Interviewer: The target is a HIRAN domain-containing protein from Sporomusaceae, possibly just one domain of it: MLKSIAMTLSNSLVKHGLPRPQALKRAWAMAKQGQFNAKAVGVTFGLRQTALMRLKKYSKEVITILLVHEPNQYDKNAVAVKVSVNRGRAFTIGYLPKLTASLWGRLVDKQKAAAKIVKITGGNGKNLGINFKLQLVA

The starting design is a 79-residue minibinder: MSELLEKLAEYVVDQLLEGELPKGPITKEIGGQEFRFTLTPNPKNPDESRYVARSLDPNASPTSFVFSFKADDEPEVLQ

How does it sit?

Designer: Its first helix lies against a helical stretch of the target, from L47 to L55. Its fourth strand and the following loop reach the target's L47, R48, R89, F91 and T92. The structures and binding effects here are all model predictions, and experiments might show otherwise.

Interviewer: The binder's V13, in the first helix, rests against target L47, T50 and A51. Which way does affinity move with V13→A?

Designer: Downward, in the prediction, and the mutant has no reliable placement. Alanine removes two methyl groups, which may leave too little nonpolar contact in this sequence.

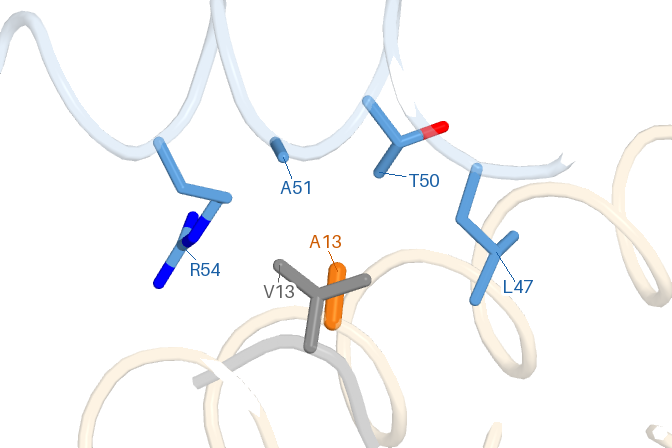
V13→A beside target L47, T50, A51 and R54, with the old side chain gray, the new one orange and target residues blue. These views use one predicted model apiece and draw its polar contacts as dashes; only those that persist from model to model count as bonds in the text.

Interviewer: In the binder's loop, E74 touches target F91 and forms a salt bridge with R48. Does E74→D weaken binding?

Designer: No, predicted binding is about unchanged. The shorter aspartate only grazes target R89, and the binder shifts, losing contacts from its A9, D14 and L16. The R48 bridge therefore seems dispensable.

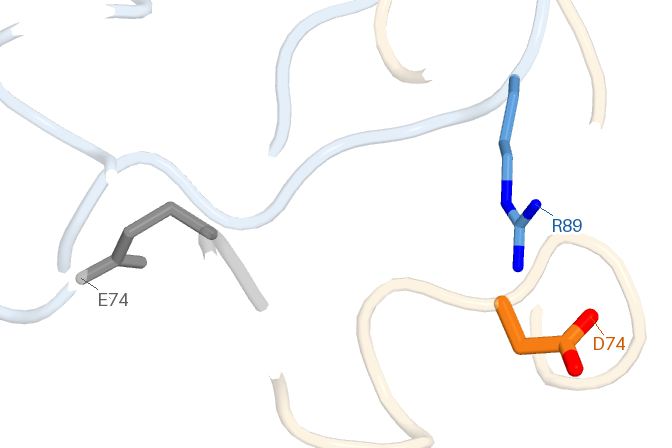
E74→D near target R89, with the old binder laid onto the new pose.

Interviewer: Binder Y51, in the third strand, has no lasting target contact, while loop residue D72 brushes target K82, R89, A90 and T92. Is binding better with Y51→L and D72→E?

Designer: No, it is predicted to be worse, with no dependable pose. Losing the tyrosine might unsettle the binder's own fold, but this pair doesn't separate the substitutions.

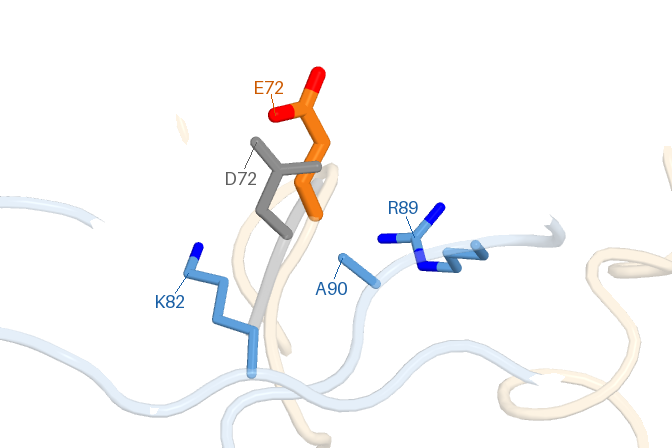
D72→E near target K82, R89 and A90.

Interviewer: The binder's helical E10 lies against target M53 and forms a salt bridge with R54. Might E10→D bind more poorly?

Designer: Yes, far poorer binding is expected, and the model cannot settle on a pose. The charge is the same, so glutamate's extra reach probably matters. Aspartate is also less comfortable in a helix.

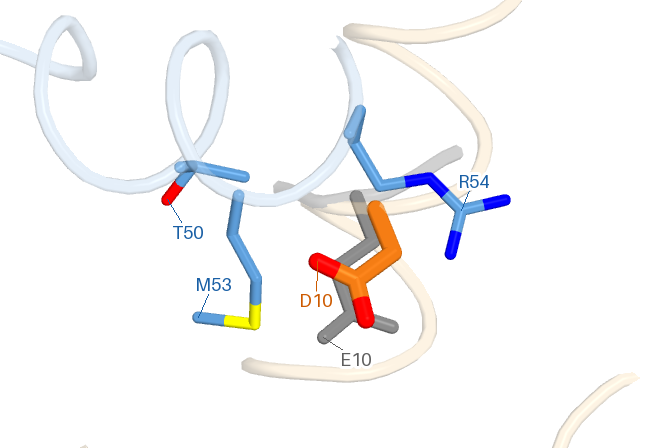
E10→D beside target T50, M53 and R54.

Interviewer: Further along that helix, L17 nestles against target L55 and F91. Does L17→I hold the target more firmly than the parent sequence does?

Designer: No, less firmly, by the prediction, and its placement is uncertain. Isoleucine is equally large but branches next to the backbone, which may fit this nonpolar patch badly.

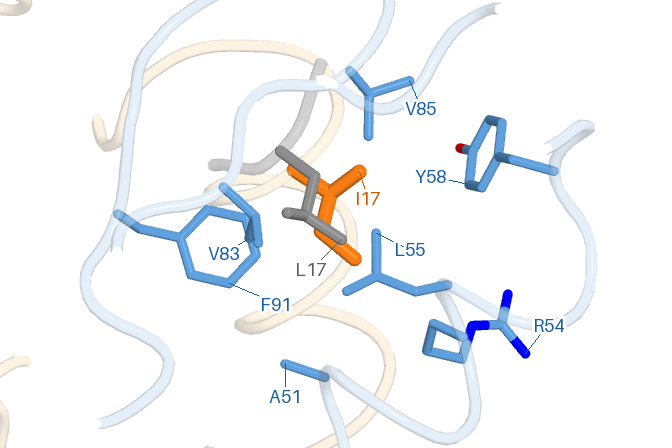
L17→I among target A51, R54, L55, Y58, V83, V85 and F91.

Interviewer: Its neighbor E18 hydrogen-bonds to target Y58. Where does E18→D take the affinity?

Designer: Computed affinity falls, and no clear pose emerges. A shorter side chain may struggle to reach the target from here, or may weaken the helix.

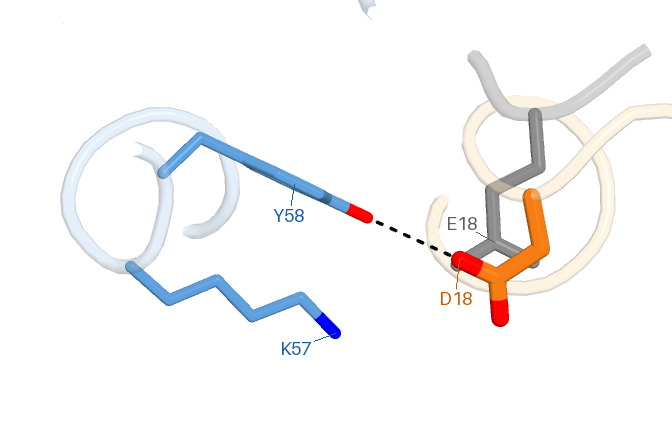
E18→D near target K57 and Y58.

Interviewer: Binder L5, in the first helix, makes no regular target contact, and D72 only skims the surface. Do L5→E and D72→E make a weaker binder?

Designer: No, modelled binding stays about level. E5 remains uninvolved. Binder E72 bridges to target K82 but approaches the negative target E70, which now pairs with binder K70. The pose shifts and the binder's A9, D14 and L16 lose contacts, so gains and losses may cancel.

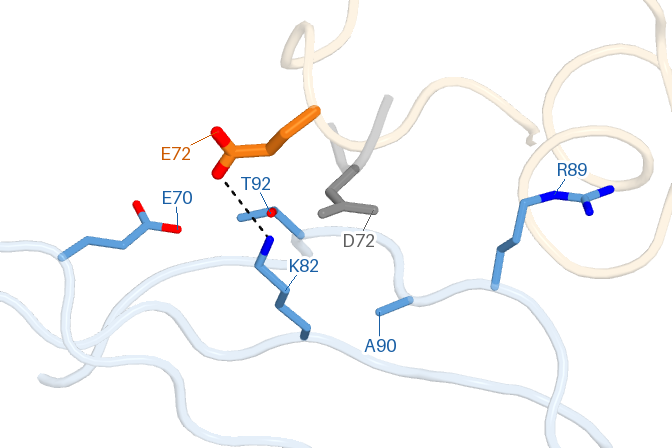
D72→E near target E70, K82, R89, A90 and T92.

Interviewer: Take the loop's lightly engaged D72 and its E74, which pairs with target R48. Do D72→G and E74→R improve binding?

Designer: No, the prediction is worse, without a trustworthy pose. Arginine could be repelled by target R48 and R89, and glycine could loosen the loop. Either might be responsible.

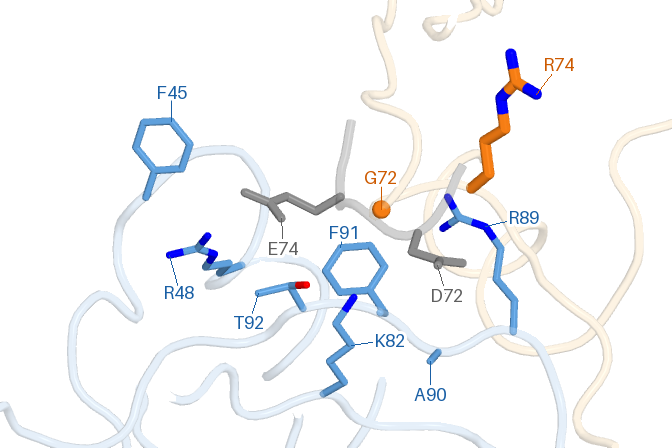
E74→R and D72→G near target F45, R48, K82, R89, A90, F91 and T92, with the mutant laid onto the earlier pose.

Interviewer: Binder A9, in the helix, touches target L47, and K70, in the fourth strand, has a backbone hydrogen bond with target R89. Might A9→Q with K70→E bind more poorly?

Designer: Yes, poorer binding is expected, and the docking is unresolved. Glutamine may crowd the helix contact, or the reversed charge may be unwelcome near the target's own E70.

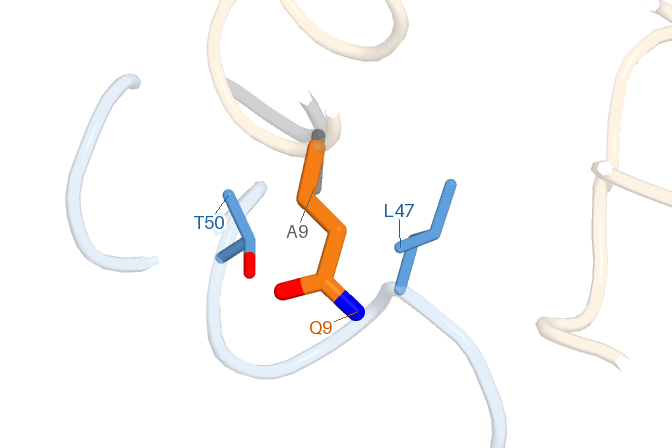
A9→Q beside target L47 and T50.

Interviewer: What about D72→I alone, replacing that glancing loop contact with a nonpolar side chain? Is the target held more firmly?

Designer: No, about as firmly, in the model. Isoleucine leans on target R89. In a shifted pose, binder L21 also meets R89 and binder K70 pairs with target E70, while the binder's A9, D14 and L16 lose contacts. It looks like an even trade.

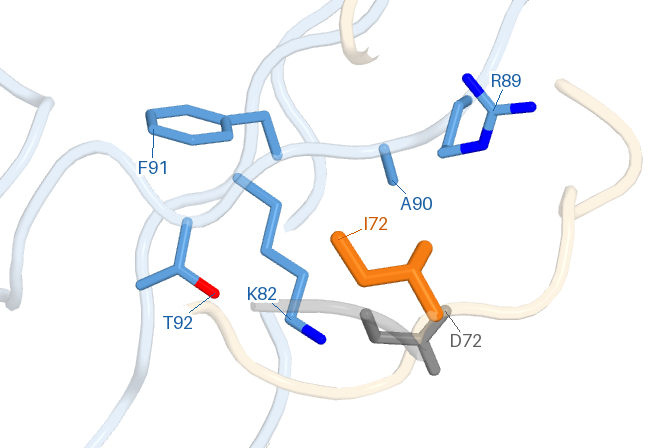
D72→I near target K82, R89, A90, F91 and T92.

Interviewer: Which way does affinity go with D72→E and E74→A, given D72's faint contacts and E74's hold on target R48 and F91?

Designer: Upward, in the prediction, so this becomes the parent sequence. Binder E72 bridges to target K82, despite the nearby target E70, and A74 makes a backbone hydrogen bond with target R89. Binder K70 pairs with target E70, lies against T92 and hydrogen-bonds to Y95. Some contacts from binder A9, D14 and L16 go. D72→E brought no gain in its other pairings, so alanine may help the loop settle, though neither substitution is isolated.

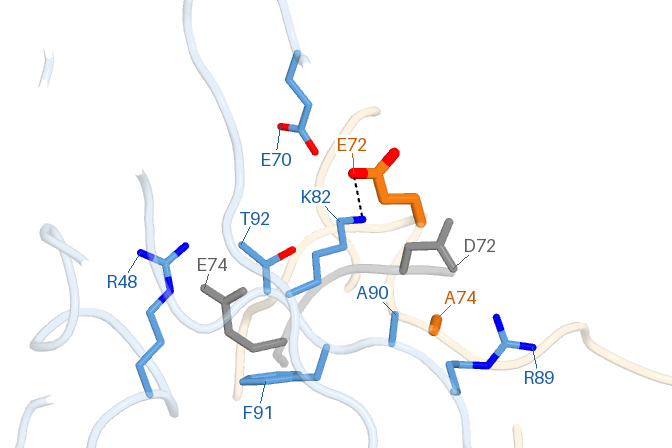
D72→E and E74→A near target R48, E70, K82, R89, A90, F91 and T92.

Interviewer: In this parent, helical V12 just reaches target L47, and the loop's P75 rests on target R89. Do V12→I and P75→N weaken binding?

Designer: Yes, it is predicted to be weaker. Binder I12 sits more fully against target L47 and binder L78 meets target L66, but N75 hardly touches R89. Losing proline's contact and rigidity may outweigh those gains.

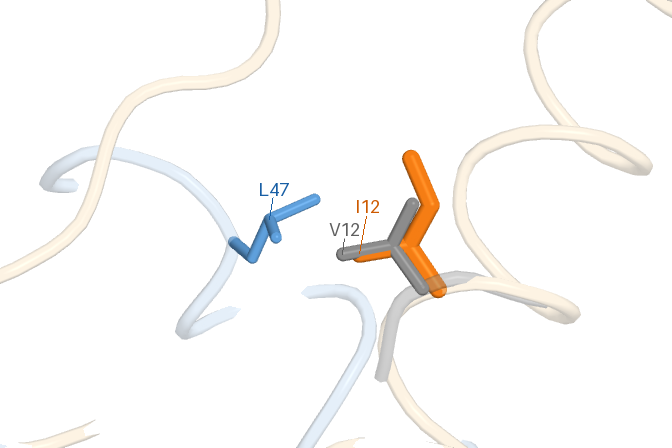
V12→I beside target L47.

Interviewer: Binder V13 now contacts target L47, T50, A51 and R54, while S68, in the fourth strand, has no persistent contact. Is binding better with V13→A and S68→T?

Designer: Yes, predicted binding improves, and both are carried forward. Binder A13 keeps target T50 and A51, and T68 has no regular partner. Binder L17 gains contact with target A51 and a backbone-to-backbone hydrogen bond with V85, suggesting that the helix seats closer. Since V13→A alone scored a predicted loss earlier, its effect apparently depends on the revised loop or on threonine, which suits strands.

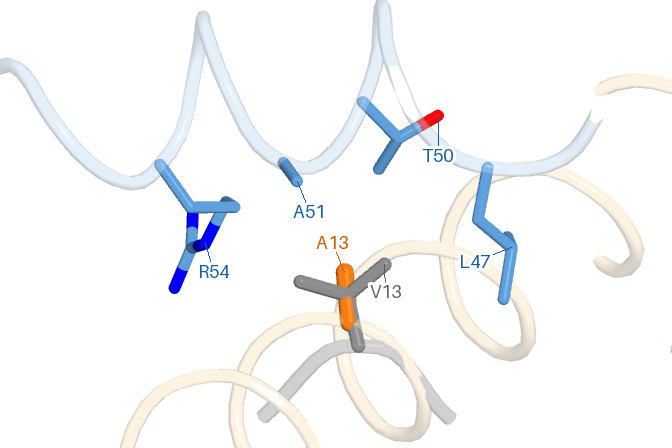
V13→A beside target L47, T50, A51 and R54.

Interviewer: Binder V12 now sits against target L47. Might V12→F bind more poorly?

Designer: Yes, much poorer binding is expected, with no convincing pose. An aromatic ring is probably too bulky for the space.

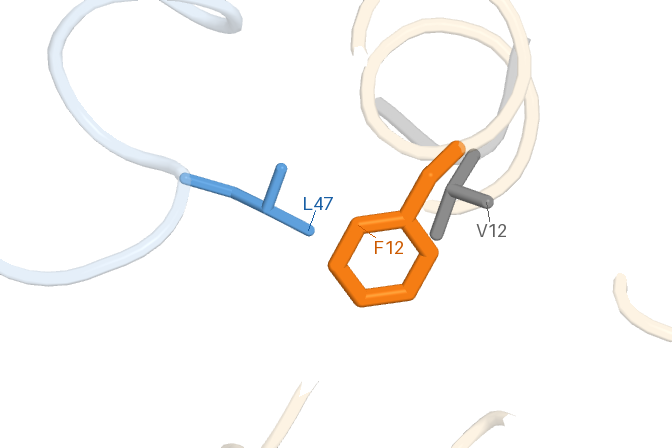
V12→F beside target L47, with the mutant laid onto the earlier pose.

Interviewer: On the helix, A9 brushes target L47 and T50, and A13 touches T50 and A51. Do A9→L and A13→L give a firmer hold than the parent sequence?

Designer: No, a far looser one is predicted, and the model cannot place it reliably. One or both leucines may prop the helices apart.

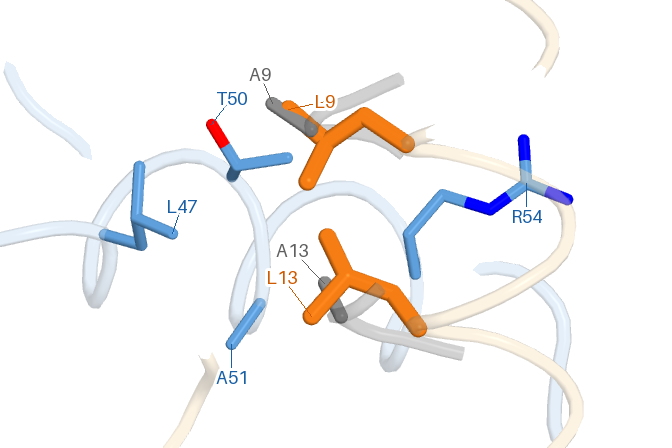
A13→L and A9→L beside target L47, T50, A51 and R54.

Interviewer: Binder D14 forms salt bridges with target R54 and K57, and E18 touches and hydrogen-bonds to target Y58. Where does affinity go with D14→W and E18→T?

Designer: Sharply downward, as computed, leaving the pose in doubt. Tryptophan removes the charge facing two basic residues, and threonine is short and poorly suited to helices. Both could contribute.

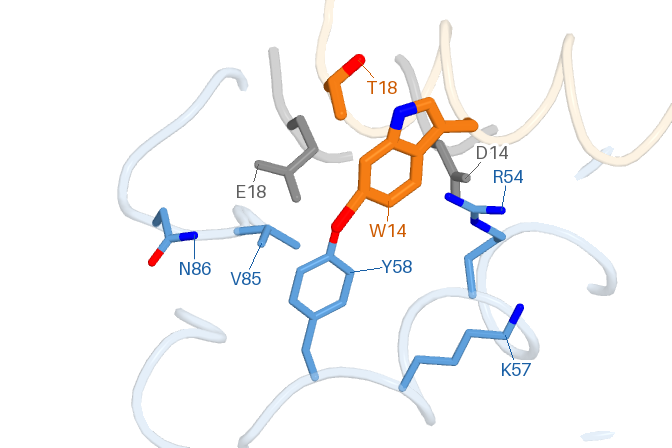
D14→W and E18→T near target R54, K57, Y58, V85 and N86.

Interviewer: Binder L17 contacts target A51, L55 and V85. The loop's D73 bridges to target K82, lies against F91 and hydrogen-bonds to T92's side chain and backbone. Do L17→I and D73→W weaken binding?

Designer: Yes, greatly, according to the model, which finds no secure pose. Isoleucine was already unfavorable alone, and tryptophan cannot reproduce aspartate's polar network, which probably adds to the damage.

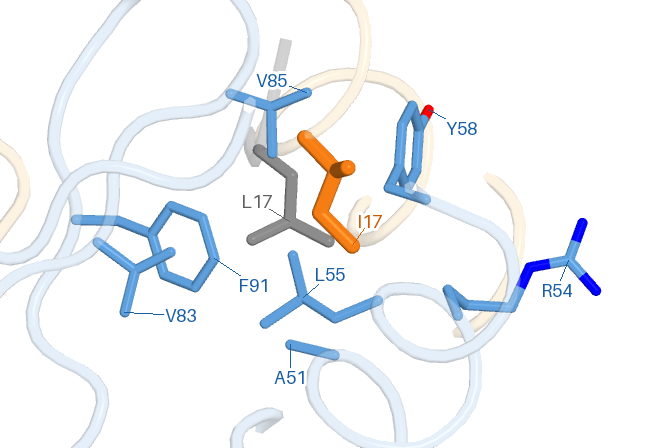
L17→I among target A51, R54, L55, Y58, V83, V85 and F91.

Interviewer: Binder A9 lightly touches target L47 and T50, and D14 pairs with R54 and K57. Is binding better with A9→L and D14→Q?

Designer: No, it is predicted to be far worse, with the placement unsettled. Crowding at position 9 and lost charge at 14 are both plausible, but neither is tested alone.

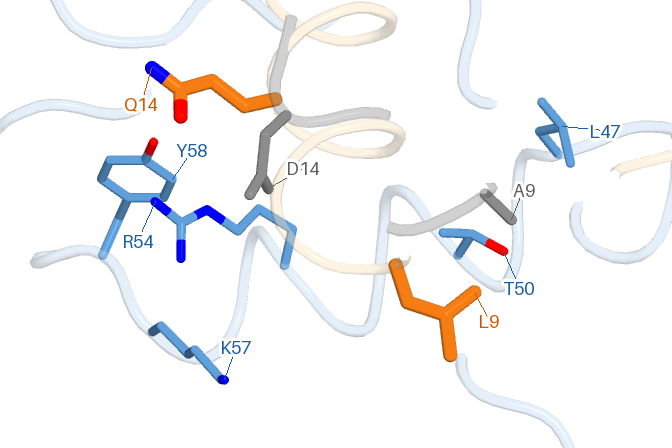
D14→Q and A9→L near target L47, T50, R54, K57 and Y58.

Interviewer: Binder E18 still touches and hydrogen-bonds to target Y58. Might E18→L bind more poorly?

Designer: No, it is expected to bind better, and it is kept. Leucine gives up Y58 and settles against target V85. That nonpolar contact seems worth more than the hydrogen bond. Leucine also has more reach and suits a helix better than the aspartate and threonine tried here.

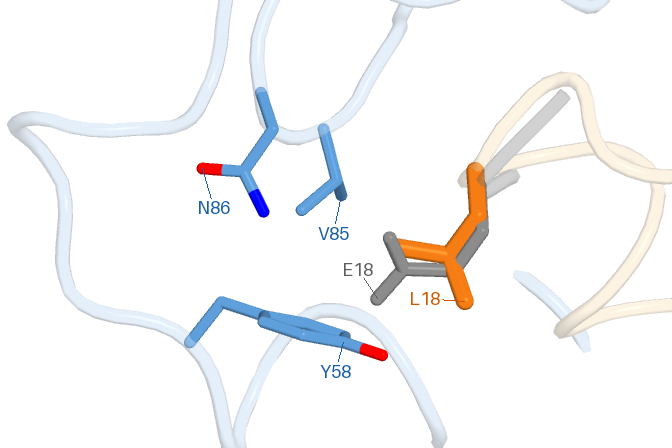
E18→L near target Y58, V85 and N86.

Interviewer: Which design is best overall?

Designer: That one, carrying V13→A, E18→L, S68→T, D72→E and E74→A. Its predicted binding is far better than the starting design's, and its interface is modelled with confidence. Its sequence is: MSELLEKLAEYVADQLLLGELPKGPITKEIGGQEFRFTLTPNPKNPDESRYVARSLDPNASPTSFVFTFKAEDAPEVLQ

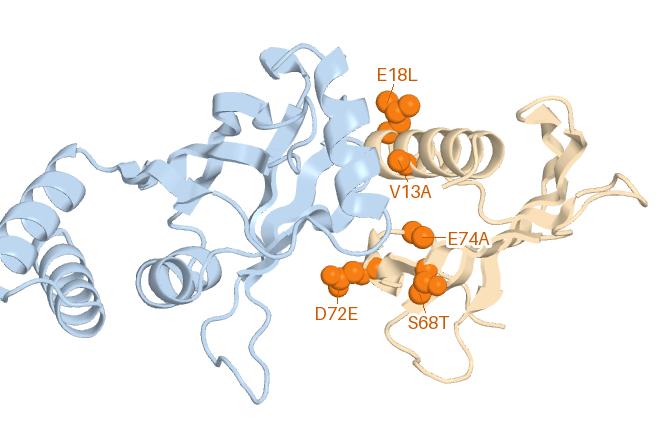
The final complex, with the target pale blue, the binder pale orange and side chains that differ from the start as orange spheres.

Interviewer: So what does this target want from a binder?

Designer: The predictions favor a close-fitting helix with small residues at binder positions 9 and 13, and modest V12 joining F67 against target L47. Leucines at 16, 17 and 18 cover the nonpolar patch formed by target A51, L55, V85 and F91. Acidic E10 and D14 meet target R54, with glutamate's length preferred at 10.

At the other contact, they favor binder K70 facing target E70 and Y95, and acidic E72 and D73 facing target K82, with D73 also hydrogen-bonding to T92. Alanine suits position 74 in that setting, and the bridge to target R48 can go.

They argue against aspartate at 10 or 18, isoleucine at 17 and an aromatic ring at 12. Less certainly, because those substitutions came in pairs, they disfavor bulk at 9 and 13, replacing P75, and losing the acids at 14 and 73.